Antibody variants against a polymerase beta nucleotidyltransferase domain

Our target is a polymerase beta nucleotidyltransferase domain-containing protein from the Microgenomates group.

Target sequence: MLDFKISQLLGRIVYKYLPKDSYNAFVFGSRATGKNRKFSDLDLGIKGPKPLTPKEYILIKNDLDDSDIPYRVDLVDFAKVNNKFKQILNSSIIKI

Starting antibody Fv, with heavy (HC) and light (LC) chains each numbered sequentially: VH: QVQLQESGPGLVKPSQTLSLTCSFSGFSLNRFNDMVGWIRQPSGKGLEWLAYIMRFGATEYNPSLKSRLTISKDTSKNQVSLKITSVTAADTAVYFCARTHAYIINYWGQGTLVTVSS VL: DIQMTQSTSSLSASVGDRVTITCRASQRIDNLLAWYQQKPGKAVKLLIYYASKLQSGVPSRFSGSGSGTDYTLTISSLQQEDFATYFCQQYYTLTPTFGQGTKLEIK

All structures and outcomes here are computed predictions, and none has been checked by experiment.

We begin with F to N at HC position 56, which ranks far lower than the starting design, our reference. The phenylalanine rests against V76 and F85 (residues named without HC or LC are the target's). With asparagine, the model cannot place the antibody reliably, which suggests that a small polar group suits this hydrophobic patch poorly.

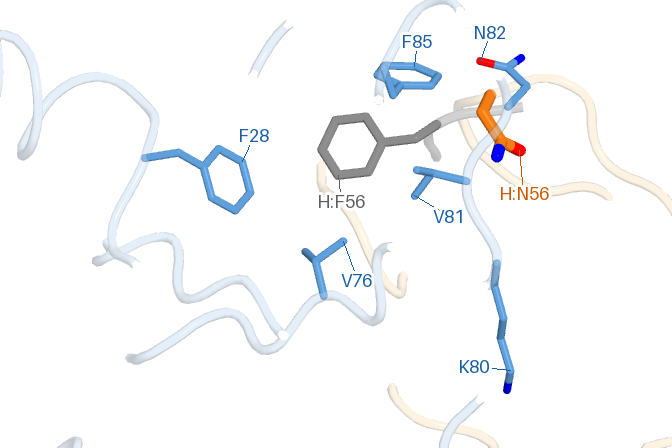
F to N at HC position 56, with the old side chain gray, the new one orange, and target residues including V76 and F85 blue. Only one of the repeated predictions is pictured each time, with dashes for its possible hydrogen bonds; the text follows the consensus of the predictions, so the two can differ.

Next we pair F to M at HC position 32 with L to D at LC position 32, for a large predicted loss. The ring lies against Y57, L75, V76, D77 and K80, and the leucine against K55. The variant has no trustworthy pose, so we cannot divide the blame.

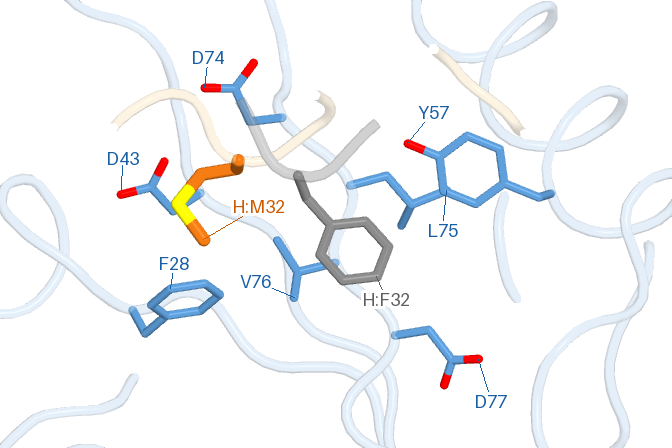
F to M at HC position 32, near Y57, L75, V76 and D77.

R to A at HC position 31 comes out behind in the prediction. Arginine forms a salt bridge with D41 and lies along D74 and R72, despite sharing the latter's charge. Alanine only grazes D74, so losing that reach apparently outweighs any relief from repulsion.

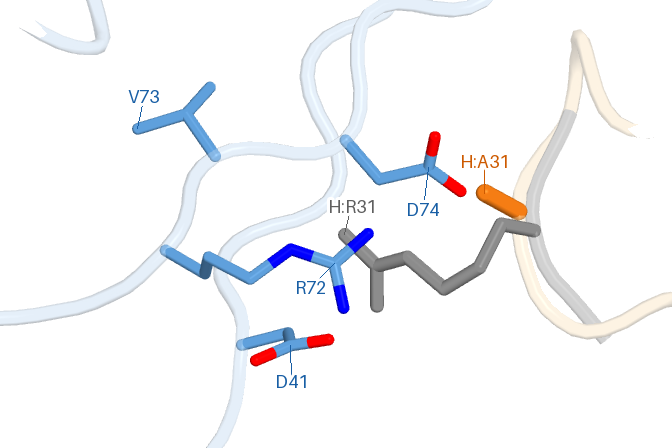
R to A at HC position 31, with D41, R72 and D74.

With R to G at HC position 31, the antibody is far less likely to bind, by the model. The side chain that reaches D41 is gone, and no dependable pose emerges. Glycine may also loosen the loop.

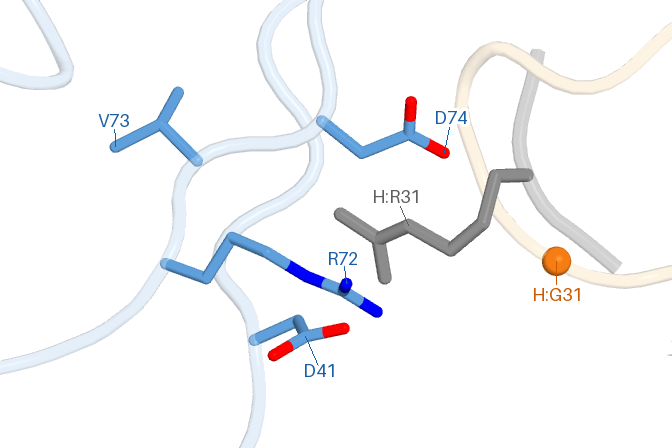
R to G at HC position 31, overlaid on the reference pose beside D41, R72 and D74.

Now take F to V at HC position 32 with G to D at HC position 57. This variant ranks higher and becomes the reference. Where glycine hardly reaches N82, aspartate meets N82 and F85 and forms a salt bridge with K84. Valine makes no lasting contact, and HC R31 lets go of D41, R72 and D74, so the aspartate is the likelier source of the gain.

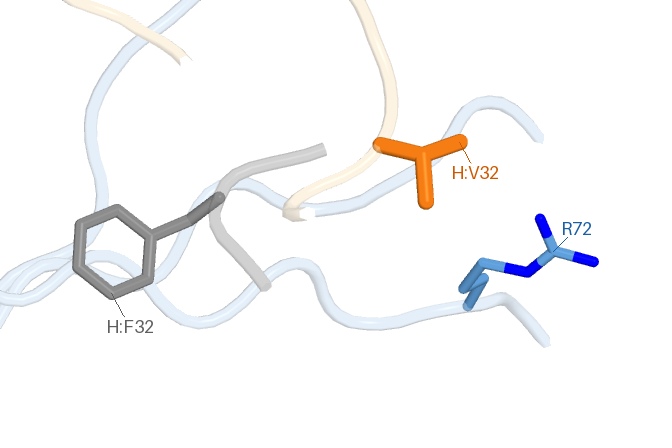
F to V at HC position 32 near R72, with the old binder overlaid on the new pose.

Combining R to N at HC position 55 with L to V at LC position 94 lowers predicted affinity sharply. Asparagine, short and neutral, gives up the arginine's salt bridge to D43. Valine keeps the leucine's contact with P54 but loses K80. The missing charge pair may matter more, though neither substitution is tested alone.

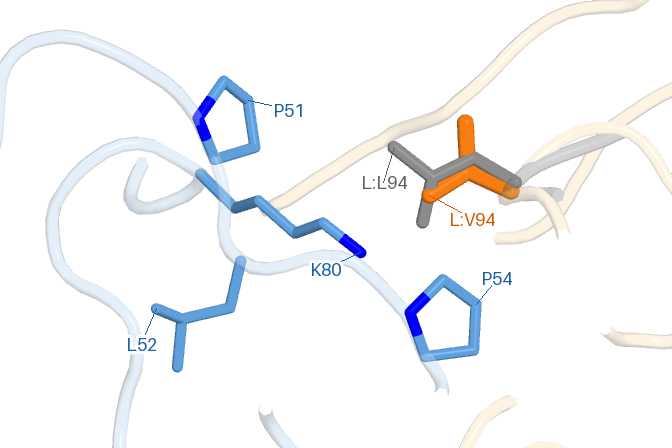
L to V at LC position 94, beside P54 and K80.

I to V at HC position 104 leaves the prediction about level, and we keep isoleucine. Neither side chain steadily touches the target from this spot in CDR-H3.

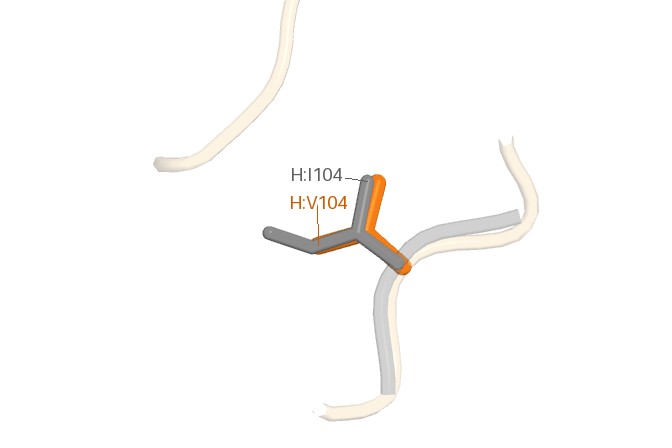
I to V at HC position 104, with no target residue close enough to draw.

A to R at HC position 58, together with Y to K at HC position 103, falls far behind in the prediction. In the reference, alanine touches K80, while tyrosine covers P54, Y57 and I58 on a helix and hydrogen-bonds to K80. The new pose is uncertain, but both the lost ring and positive charges near K80 could hurt.

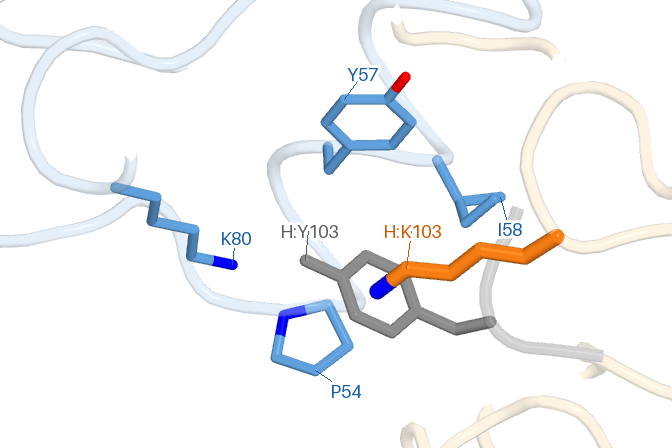
Y to K at HC position 103, with P54, Y57, I58 and K80.

D to L at HC position 57 with Y to M at HC position 103 also ranks far lower. Leucine cannot form the salt bridge to K84, and methionine lacks the ring and hydroxyl that meet the helix and K80. Either could explain why the model finds no convincing arrangement.

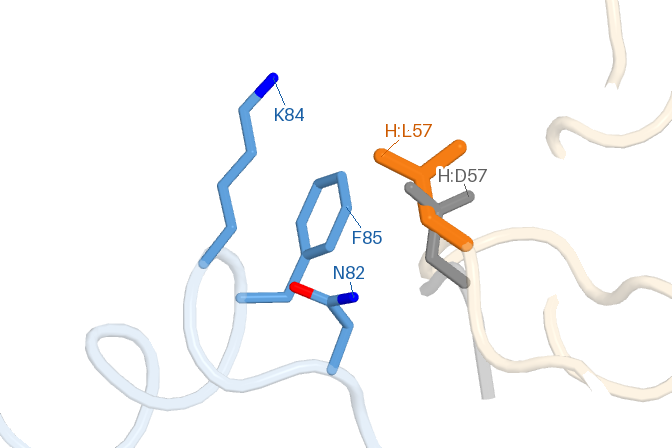
D to L at HC position 57, with N82, K84 and F85.

A to L at HC position 58 plus A to S at HC position 102 roughly ties with the reference, which stays. Leucine touches V81 in place of K80, and serine, like alanine, only skims the helix. HC R31 regains its contacts, while HC N33 and HC F56 lose hydrogen bonds to Y57 and N82, so the shifts may cancel.

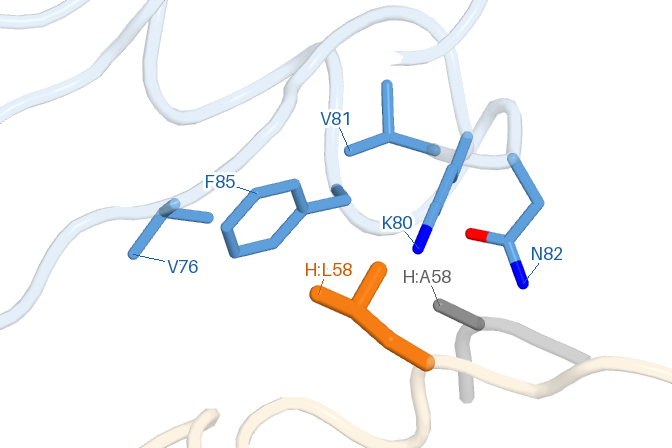
A to L at HC position 58, near K80 and V81.

V to F at HC position 32 gives a predicted gain, and we carry it forward. Where valine finds no partner, the ring settles against Y57 and the strand from L75 to D77. A backbone hydrogen bond to D74 returns, as do the contacts of HC R31. Our new reference differs from the start only by HC D57, so that aspartate earns credit of its own.

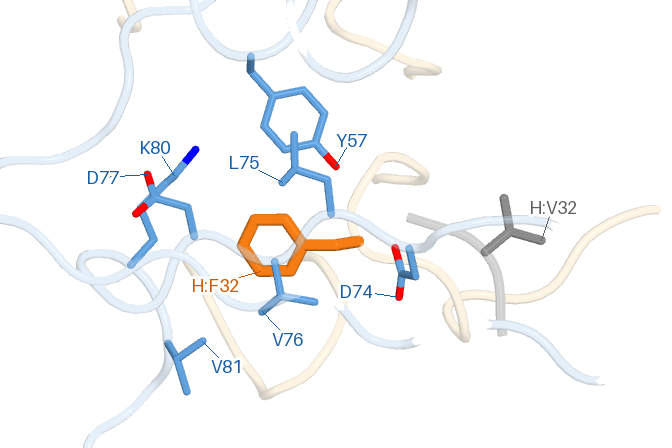
V to F at HC position 32 near Y57 and D74 to D77, with the old binder overlaid on the new pose.

With N to S at HC position 33 and D to E at HC position 34, predicted affinity is higher, and both enter the reference. Serine keeps the asparagine's contact with Y57, adds a backbone hydrogen bond to it and reaches K61, which HC A102 now touches too. Neither acid at HC position 34 holds on to the target. CDR-H1 may fit the helix more closely, but we cannot credit either substitution alone.

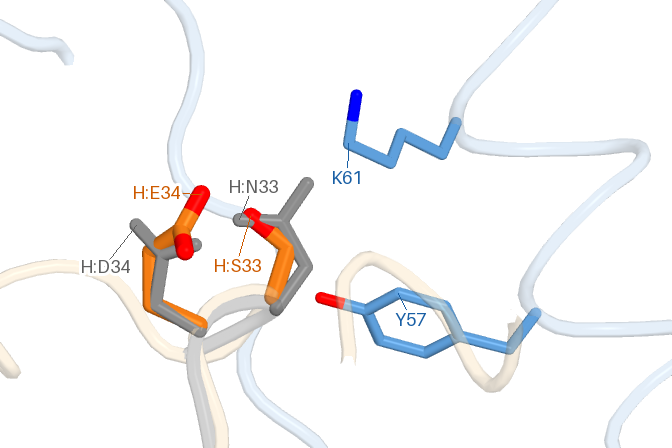
N to S at HC position 33 and D to E at HC position 34, with Y57 and K61.

R to Y at HC position 31 and Y to W at HC position 103 together rank about the same, and are not kept. The new tyrosine trades the D41 salt bridge for a hydrogen bond and still lies along R72 and D74. Tryptophan covers the same helix residues without the hydrogen bond to K80, which gains a salt bridge from HC E60. Both sites seem to accept another large side chain.

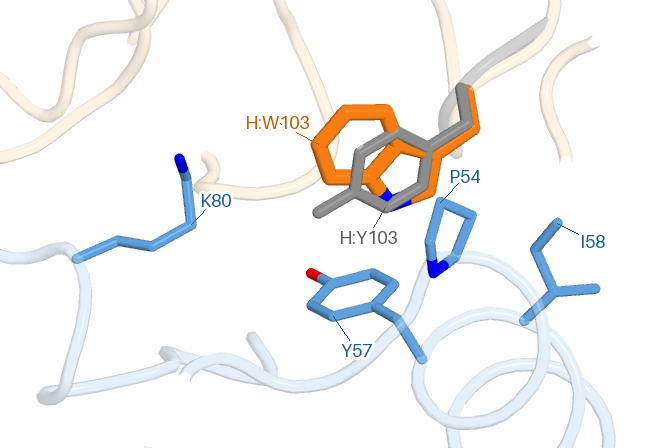
Y to W at HC position 103, with P54, Y57, I58 and K80.

The prediction hardly moves for S to V at HC position 33 with E to Y at HC position 60, so the reference stands. Valine retains K61 but loses Y57, and tyrosine drops the glutamate's contact with K80. The contacts do not explain why this costs so little.

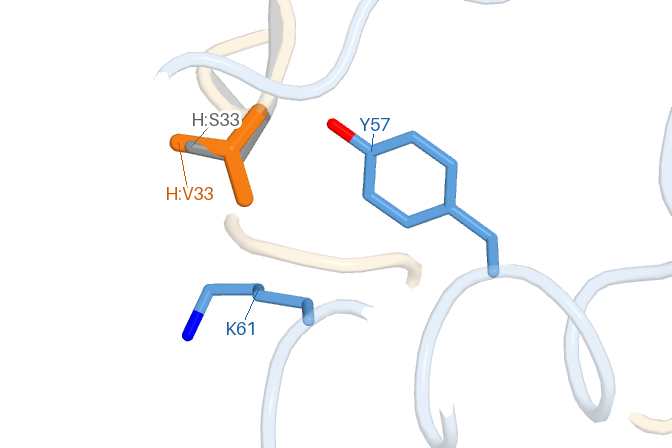
S to V at HC position 33, beside Y57 and K61.

F to G at HC position 32 with E to D at HC position 60 is a predicted loss. Glycine preserves the backbone hydrogen bond to D74 but none of the ring's packing, and its neighbors HC R31 and HC S33 shed contacts too. The aspartate's new salt bridge with K80 evidently does not compensate.

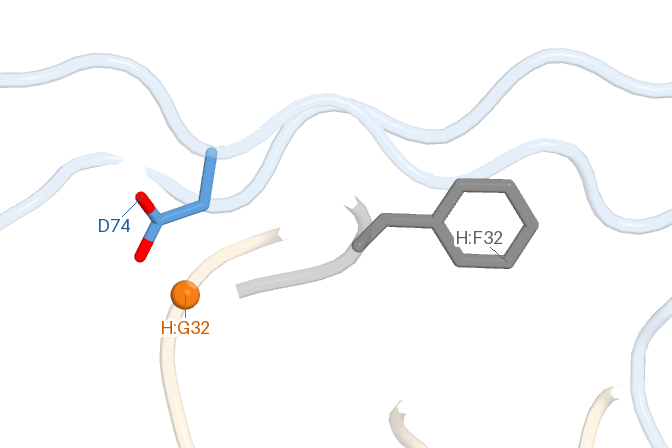
F to G at HC position 32 near D74, with the old binder overlaid on the new pose.

On its own, E to D at HC position 60 ranks about level, and glutamate stays. A salt bridge replaces simple contact with K80, to no clear benefit. That points to glycine as the cause of the previous loss.

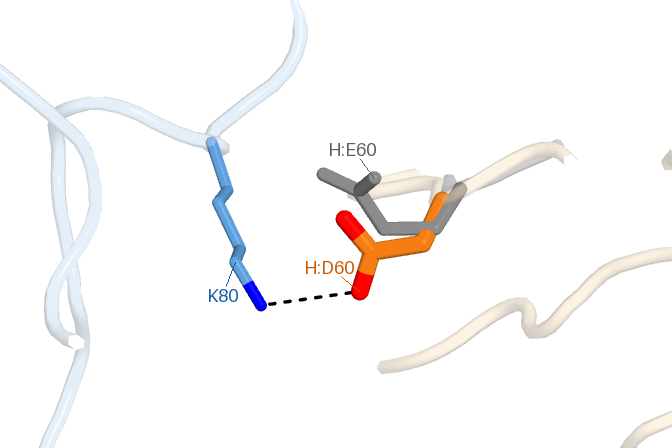
E to D at HC position 60, beside K80.

F to T at HC position 56 makes binding far less likely, by the model. In this reference the ring nestles among F28, V76, V81, F85 and I88, while its backbone hydrogen-bonds to that of N82. Threonine reaches only V81 and F85. HC F32 leaves Y57, L75 and D77 for F28, D74 and F85, perhaps drawn toward the vacated space.

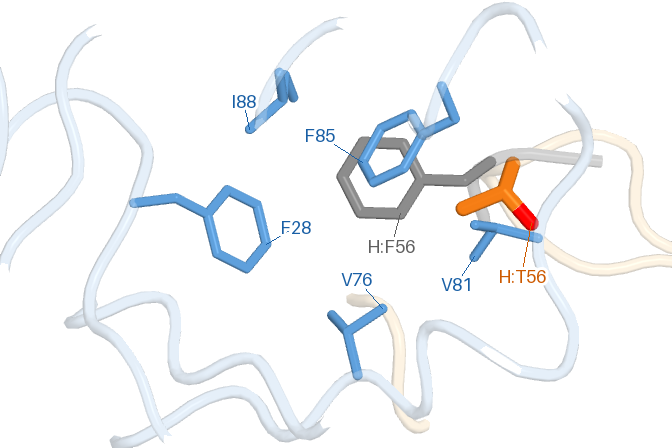
F to T at HC position 56, among F28, V76, V81, F85 and I88.

Pairing F to T at HC position 56 with Y to H at LC position 91 comes out far behind in the prediction as well. Threonine holds only F85 and a backbone hydrogen bond to N82, and HC F32 shifts as before. Histidine merely brushes P54 and I58, where tyrosine rests on I58. Since threonine alone causes a large loss, the histidine's share is unclear.

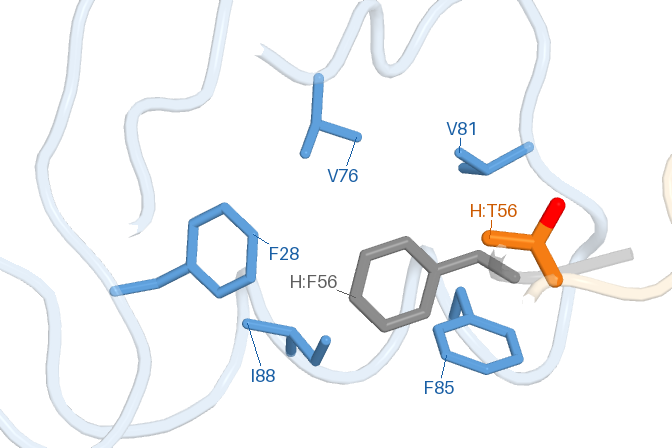
F to T at HC position 56 in the paired variant, with F28, V76, V81, F85 and I88.

The best design overall therefore carries N to S at HC position 33, D to E at HC position 34 and G to D at HC position 57. It ranks far higher than the start, and its interface is predicted with confidence.

Final sequence: VH: QVQLQESGPGLVKPSQTLSLTCSFSGFSLNRFSEMVGWIRQPSGKGLEWLAYIMRFDATEYNPSLKSRLTISKDTSKNQVSLKITSVTAADTAVYFCARTHAYIINYWGQGTLVTVSS VL: DIQMTQSTSSLSASVGDRVTITCRASQRIDNLLAWYQQKPGKAVKLLIYYASKLQSGVPSRFSGSGSGTDYTLTISSLQQEDFATYFCQQYYTLTPTFGQGTKLEIK

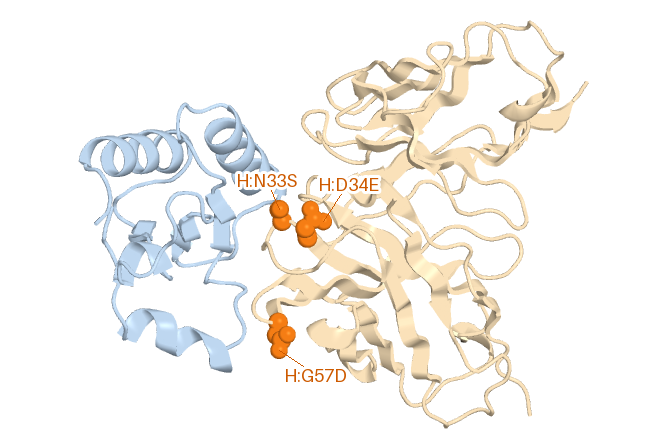
The whole final complex, with the target pale blue, the binder pale orange and the side chains that differ from the start as orange spheres.

So what does this target want? The predictions favor phenylalanine at HC position 56, in the hydrophobic patch around F85, and at HC position 32, against Y57 and the nearby strand. They also favor aspartate at HC position 57, facing K84, and a large side chain at HC position 31 that can bond to D41. Paired substitutions give less direct support for arginine at HC position 55, facing D43 and D74, an aromatic ring on the helix at HC position 103, and HC S33 together with HC E34.

The predictions argue against shrinking either phenylalanine, cutting HC R31 down to alanine or glycine and, more tentatively, removing the charges that face D43 and K84. They give no clear reward for an added salt bridge to K80.